# Nanobody substitutions against a GIY-YIG domain protein

The starting design was a 124-residue nanobody that sat against strands and loops of a GIY-YIG domain-containing protein from Alphaproteobacteria.

Target sequence: MSRRFPFIAVYMMSSRPGGPLYTGVTADLNRRIYEHQSGLADGFTRKYNCKMLVWYEMHDLMGAAIQREKRIKKYPRRWKVNLIEAMNPEWRDLSETLWHN

Starting nanobody: DVQLVESGGGLVQPGGSLRLSCAASGRTDSIYVMGWFRQAPGKEREFIGAIFLSRENYYYAVSEKGRFTISRDNSKNTLYLQMNSLRPEDTAVYYCAASSRSFFNILTGGFEYWGQGTLVTVSS

This is the structural model for those sequences.
């Protein structure tokens, strides 16, 4: 019997390397990225065409993810860029690098 | 402190299977996530997969989808990596990792504890 597990993550989207950054939190990263890439997400990512997943952090609990997302949203841009470049220095689209069953 | 010891590595022919084990000891009640990485000669350490122990949520690198399976016994002290359909490109030192944080990413620095590794050689 296959079990569906939550794909809880804090994440950042952008349109290009060094581009505008959107910070979000979700209980289902794969679905949320699809929504961003399909233009079904909120106005910021639609307005700035932020369809690339440039950073993420997997979490076990939604409450902790929400608090982490709130703190990251308040970071200066340079701190957000540091997070991205520590894992993804080339700003590649990470949407296909992790899979959850 | 947490100690991790990998075992089960060895020489295997292409197409073969191997199961690695990672025994955790010490303050294991503080561990939230465990994972597997590997490092081939001349390459950076790369993520294979991970599990959040509380909910048994499994996450895998896309490149390993379908060939490798992570599991654990009911004690929560032993993590397994089942590797099937092995190829020469899978030759590497395989590392078990753990963290007391309730989050991770594919960076090796996101895990606090590391085993010393077990060598897997896939050769005809």
């Amino acid at each position: 019997m296959s079990r569906r597990f939550p794909f809880i993550a804090v994440y950042m989207m952008s349109s290009r390397p060094g581009g505008p950054l959107y910070t979000g939190v979700t209980a289902d990263l794969n679905r949320r990225i699809y929504e961003h890439q399909s233009g079904l997400a909120d106005g910021f990512t639609r307005k700035y065409n932020c369809k690339m997943l440039v950073w993420y952090e997997m979490h076990d609990l939604m409450g902790a993810a929400i608090q982490r997302e709130k703190r990251i949203k308040k970071y200066p841009r340079r701190w957000k860029v540091n997070l991205i470049e520590a894992m993804n220095p080339e700003w590649r689209d990470l949407s296909e690098t992790l899979w959850h069953n | 402190d947490v100690q991790l010891v990998e075992s089960g590595g060895g020489l295997v022919q292409p197409g073969g299977s191997l199961r690695l084990s990672c025994a955790a000891s010490g303050r294991t009640d503080s561990i939230y996530v465990m994972g597997w990485f590997r490092q081939a000669p001349g390459k950076e350490r790369e993520f294979i997969g991970a599990i959040f122990l509380s909910r048994e949520n499994y996450y895998y690198a896309v490149s390993e989808k379908g060939r490798f399976t992570i599991s654990r016994d009911n004690s929560k002290n032993t993590l397994y990596l089942q590797m099937n359909s092995l190829r020469p490109e899978d030759t590497a030192v395989y590392y078990c990792a753990a963290s007391s944080r309730s989050f991770f990413n594919i960076l090796t620095g996101g895990f606090e504890y590391w085993g010393q590794g077990t060598l897997v050689t896939v050769s005809s």

Numbering is sequential along each chain and follows no antibody scheme. The binder's CDR2 and CDR3 loops gathered around target residues Glu57 to Asp60, with CDR2 also reaching the target's Phe5 to Phe7 and CDR3 its Ala86 and Met87. The framework lay along target Thr97 to Trp99. All structures were predicted, and each outcome came from comparing computed interfaces, with nothing measured.

Every variant was made from the best binder so far, called the parent.

## Tryptophan at 104

Tryptophan in place of Phe104 was predicted to reduce affinity. In the parent, this CDR3 residue rested against target Met58 and formed a backbone hydrogen bond with it. The variant could not be placed reliably, perhaps because the larger ring fitted poorly there.

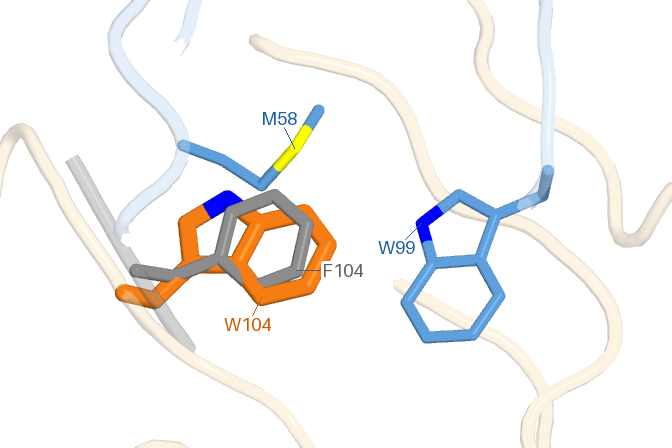
Tryptophan (orange) in place of Phe104 (gray), with target Met58 and Trp99 in blue. Dashes in these pictures mark polar contacts in a single prediction; the description keeps to bonds found in a majority of the models.

## Lysine at 52, glycine at 56

With lysine in place of Phe52 and glycine in place of Glu56, the nanobody was expected to bind far less tightly. In CDR2, Phe52 had covered target Met58, His59 and Asp60, while Glu56 only grazed target Phe5. No dependable complex emerged. Losing the ring seemed the likelier cause, though neither substitution was tested alone.

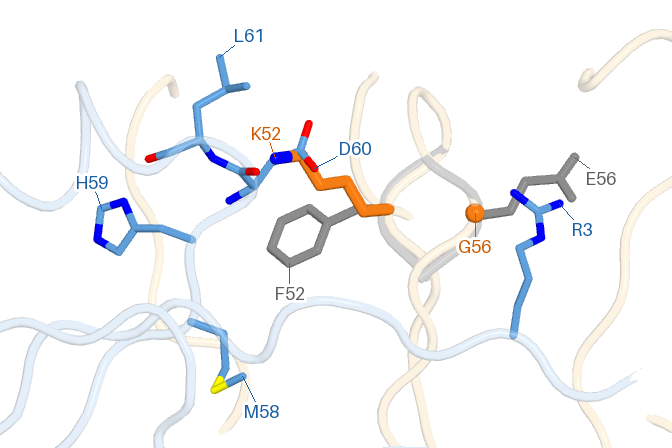
Lysine in place of Phe52 and glycine in place of Glu56, overlaid on the parent's pose near target Met58 to Leu61.

## Glycine at 55 and 104

With glycine in place of both Arg55 and Phe104, modelled binding was much weaker than the parent's. Arg55 had only brushed target Asp60 and Leu61, so removing the ring from target Met58 plausibly mattered more. The glycines may also have loosened both loops, but the variant's position was uncertain.

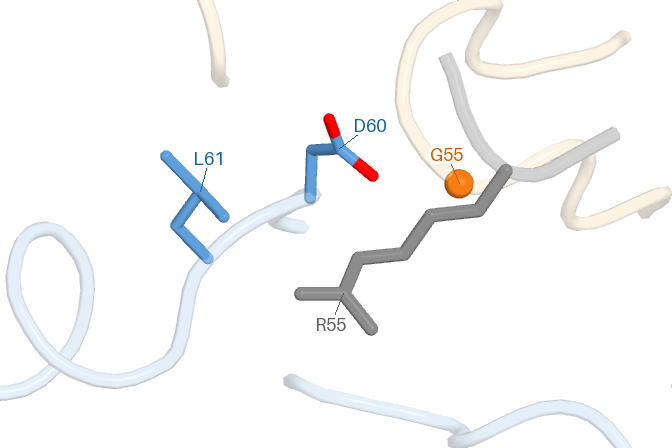
Glycine in place of Arg55, overlaid on the parent's pose beside target Asp60 and Leu61.

## Isoleucine at 103, arginine at 104

The variant with isoleucine in place of Phe103 and arginine in place of Phe104 was predicted to bind far less tightly. The parent's rings had lain along target Glu57, Met58 and His59. No clear binding mode remained, possibly because a charged side chain suited the nonpolar methionine poorly.

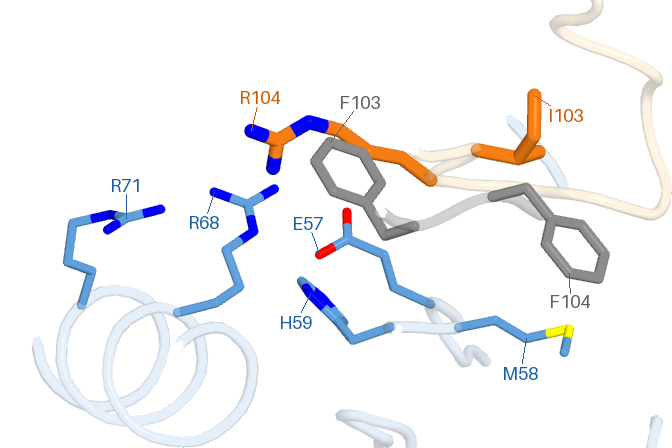
Isoleucine in place of Phe103 and arginine in place of Phe104, near target Glu57 to His59, Arg68 and Arg71.

## Tyrosine at 104

Tyrosine in place of Phe104 was expected to give much weaker binding. It added only a hydroxyl to the ring against target Met58, yet left no trustworthy structure. Together with the tryptophan result, this suggested a site intolerant of extra bulk or polarity.

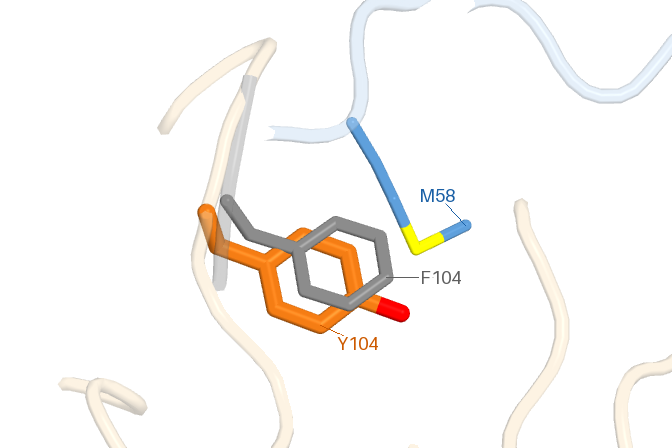
Tyrosine in place of Phe104, beside target Met58.

## Lysine at 52, arginine at 102

Lysine in place of Phe52 with arginine in place of Ser102 seemed to hurt predicted binding badly. In the parent, Phe52 covered target Met58 to Asp60, and Ser102 bonded backbone to backbone with that aspartate. Arginine could in principle keep such a bond, but the variant's geometry was too uncertain to tell.

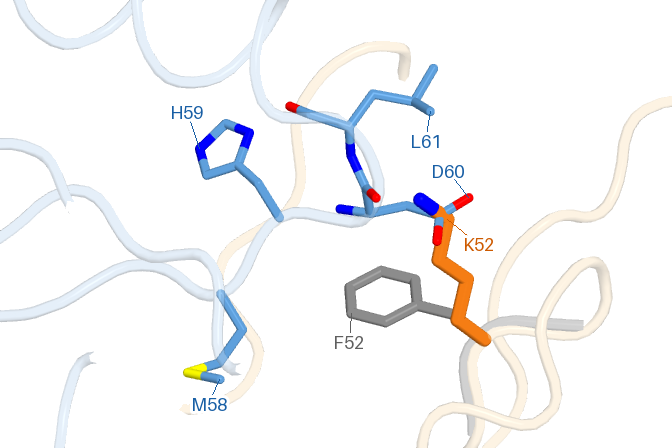
Lysine in place of Phe52, overlaid on the parent's pose beside target Met58 to Leu61.

## Lysine at 52, tyrosine at 103

Lysine in place of Phe52 with tyrosine in place of Phe103 was computed to lower affinity. Both original rings had touched target His59, and both replacements were more polar. That may have cost nonpolar packing, although the new contacts could not be established.

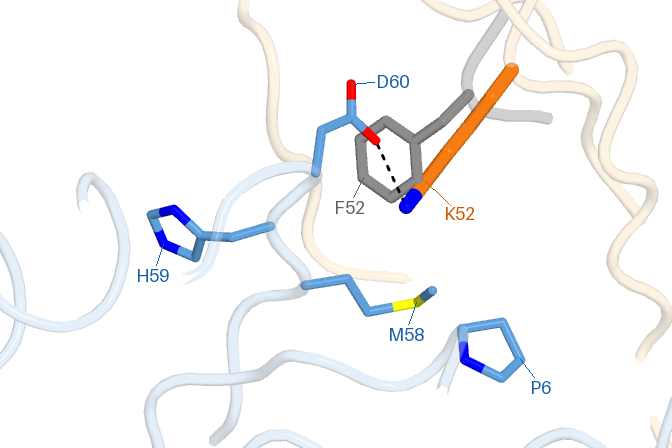
Lysine in place of Phe52, with target Pro6 and Met58 to Asp60.

## Glycine at 107

With glycine in place of Leu107, the nanobody was predicted to bind far more tightly. The CDR3 leucine had pressed against target Ala86 and Met87, whereas glycine scarcely reached the methionine. The leucine may have crowded this edge, or glycine may have allowed a better loop shape. This variant became the parent.

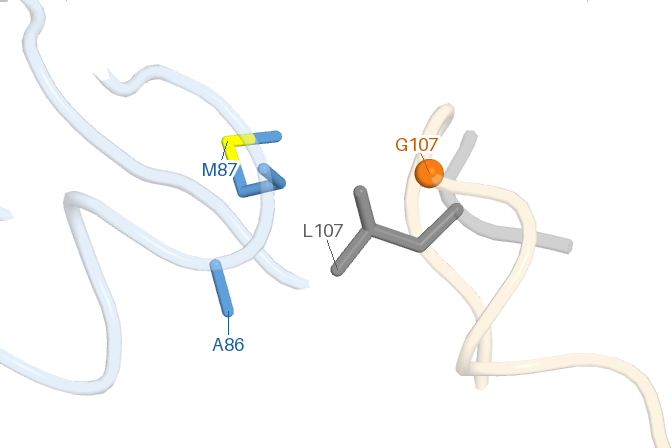
Glycine in place of Leu107, beside target Ala86 and Met87.

## Tryptophan at 52, lysine at 103

With tryptophan in place of Phe52 and lysine in place of Phe103, modelled binding was much weaker. The phenylalanines had together covered target Glu57 to Asp60, and the variant found no convincing placement. Added bulk, added charge or both could have been responsible.

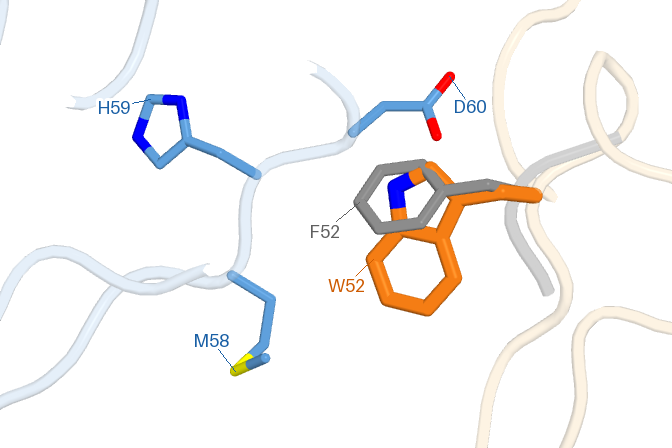
Tryptophan in place of Phe52, overlaid on the parent's pose beside target Met58 to Asp60.

## Lysine at 52, tyrosine at 103, on the Gly107 parent

Lysine in place of Phe52 and tyrosine in place of Phe103 gave a variant expected to bind far less tightly than this parent. Its placement was again unreliable, suggesting that Gly107 could not compensate for disturbing the rings around target His59.

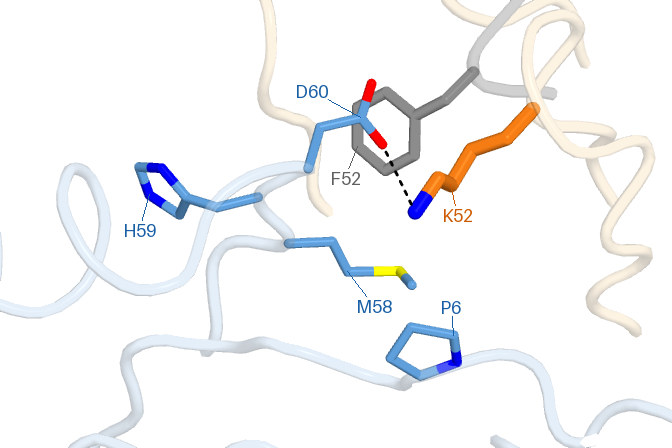
Lysine in place of Phe52, near target Pro6 and Met58 to Asp60.

## Threonine at 32, leucine at 56

Threonine in place of Tyr32 with leucine in place of Glu56 gave predicted binding on par with the parent, which was kept. CDR1 position 32 made no consistent contact before or after, and position 56 lost only a glancing touch on target Phe5.

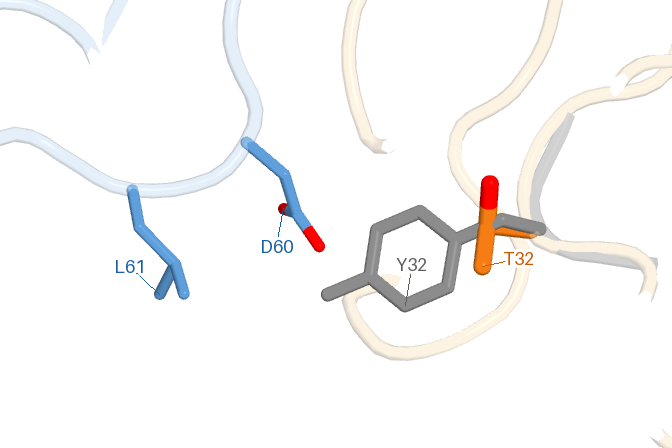
Threonine in place of Tyr32, with target Asp60 and Leu61.

## Phenylalanine at 57, methionine at 106

Phenylalanine in place of Asn57 with methionine in place of Ile106 appeared to help modelled binding. The asparagine had leaned on target Phe5, while the new ring reached target Arg4, Pro6 and His100. Methionine kept the isoleucine's contact with target Tyr56 and traded target Met87 for Thr97 and Leu98.

Binder Tyr58 also gained a backbone hydrogen bond to target Asn101, and binder Asn105 one to the backbone of target Tyr56. Longer nonpolar side chains may have seated both loops better, though their shares could not be separated. Both were carried forward.

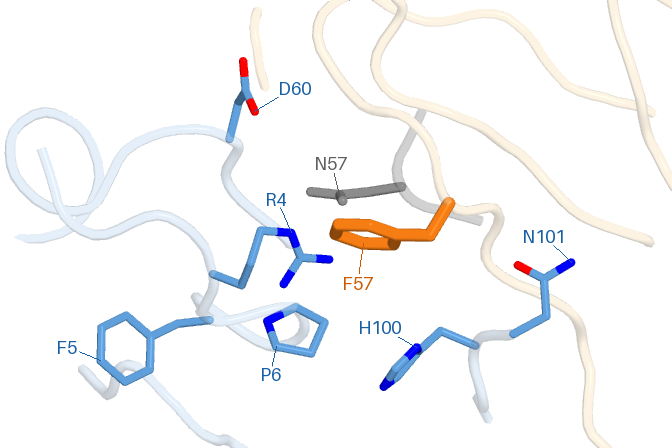
Phenylalanine in place of Asn57, near target Arg4 to Pro6, His100 and Asn101.

## Glycine at 102

Glycine in place of Ser102 was predicted to be affinity-neutral and was not kept. The backbone bond to target Asp60, which needed no side chain, survived. Binder Tyr32 lost the contacts it made with that aspartate in this parent, and binder Tyr58 its bond to target Asn101, at no evident cost.

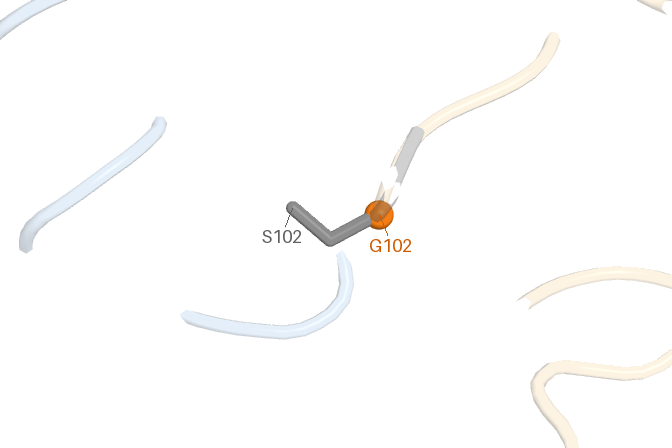
Glycine in place of Ser102, with no target residue near enough to show.

## Serine at 52, glycine at 55

With serine in place of Phe52 and glycine in place of Arg55, the nanobody was expected to bind far less tightly. In this parent, Arg55 formed a salt bridge with target Asp60 and hydrogen-bonded to its backbone. Removing it along with the ring over target Met58 to Asp60 probably stripped too much from one patch, and no credible complex emerged.

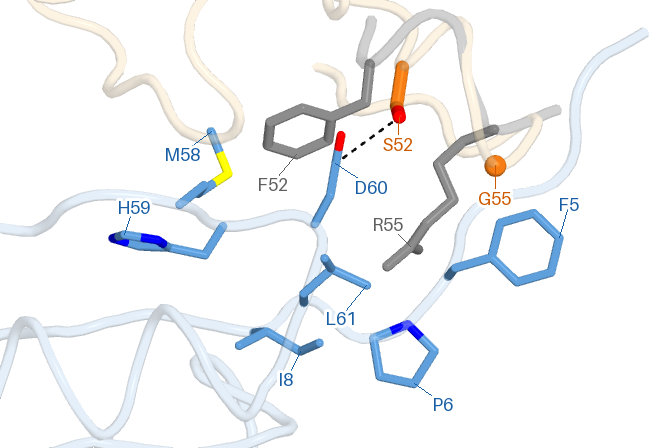
Serine in place of Phe52 and glycine in place of Arg55, near target Phe5, Pro6 and Met58 to Leu61.

## Arginine at 52, valine at 106

With arginine in place of Phe52 and valine in place of Met106, computed binding was much weaker. Arginine formed a salt bridge with target Asp60 but left Met58 and His59, and the shorter valine retained only target Tyr56. Backbone bonds from binder Tyr58 and Ser102 disappeared, and binder Glu44 approached the like-charged target Glu90. The new charge pair apparently could not offset these changes.

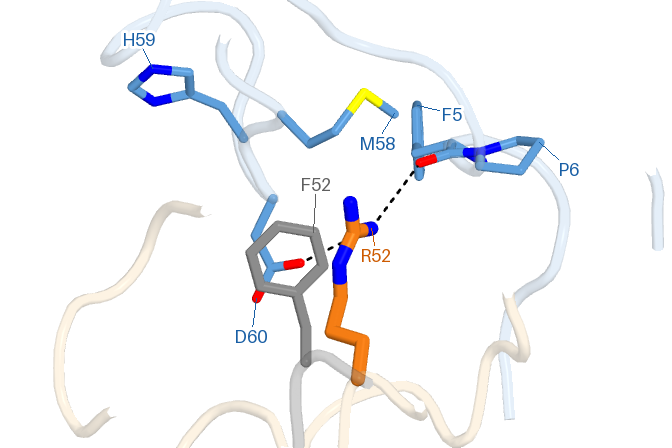
Arginine in place of Phe52, with target Phe5, Pro6 and Met58 to Asp60.

## Tyrosine at 55

The variant with tyrosine in place of Arg55 was predicted to bind about as well as the parent, which stayed. Tyrosine lost the salt bridge but still touched target Asp60, adding contact with target Arg4 and a hydrogen bond to the target's Phe5 backbone. Binder Tyr32 and Ser102 also lost their bonds to the aspartate, so gains and losses may have balanced.

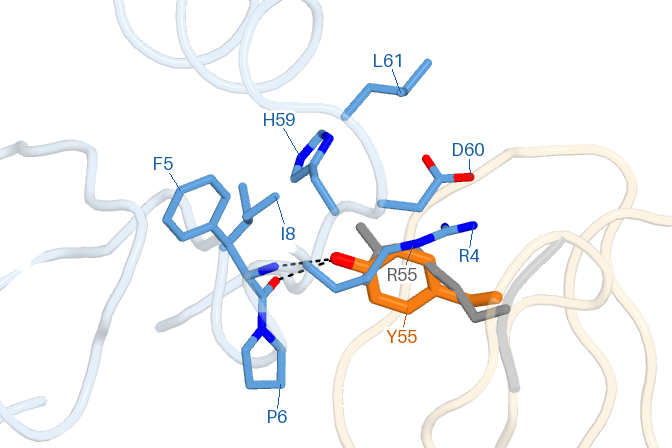
Tyrosine in place of Arg55, near target Arg4, Phe5 and Asp60.

## Arginine at 32, leucine at 103

Arginine in place of Tyr32 with leucine in place of Phe103 was expected to strengthen binding, and both were kept. Tyr32 had hydrogen-bonded to target Asp60, whereas arginine made no lasting contact. Leucine lay against target Glu57 and His59 as the ring had. These contacts did not explain the gain.

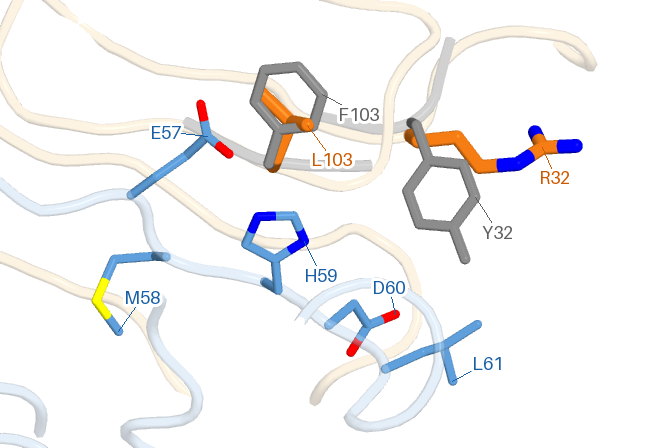
Arginine in place of Tyr32 and leucine in place of Phe103, with target Glu57 to Leu61.

## The resulting design

The best design carried Arg32, Phe57, Leu103, Met106 and Gly107. Its interface was modelled with confidence, and its predicted binding was far better than the starting design's.

Final nanobody: DVQLVESGGGLVQPGGSLRLSCAASGRTDSIRVMGWFRQAPGKEREFIGAIFLSREFYYYAVSEKGRFTISRDNSKNTLYLQMNSLRPEDTAVYYCAASSRSLFNMGTGGFEYWGQGTLVTVSS

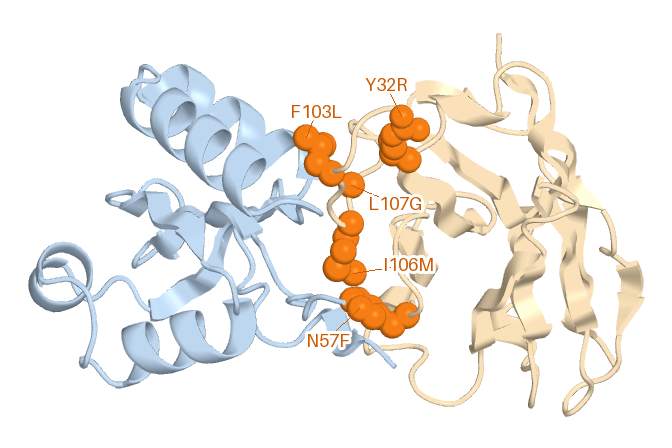
The final complex, with the target pale blue, the binder pale orange and the substituted side chains as orange spheres.

## What the predictions favored

The predictions favored phenylalanine at binder positions 52 and 104, against target Met58 and its neighbors. Tryptophan or tyrosine alone at 104 was harmful. Every variant lacking Phe52 also fared worse, though each carried a second substitution. Binder Tyr59 against the target's Pro6 loop, and backbone bonds from framework Tyr60 and Val62 to target Trp99 and Thr97, featured in both the starting and final designs but were never varied.

Around this core, the preferred binder had glycine rather than leucine at 107, nonpolar Phe57 together with Met106, and leucine at 103 together with Arg32. Positions 55, 56 and 102 tolerated tyrosine, leucine and glycine respectively. The changes to avoid were those that gave up the two central rings for something charged, more polar, bulkier or much smaller, even when a salt bridge to target Asp60 came in return.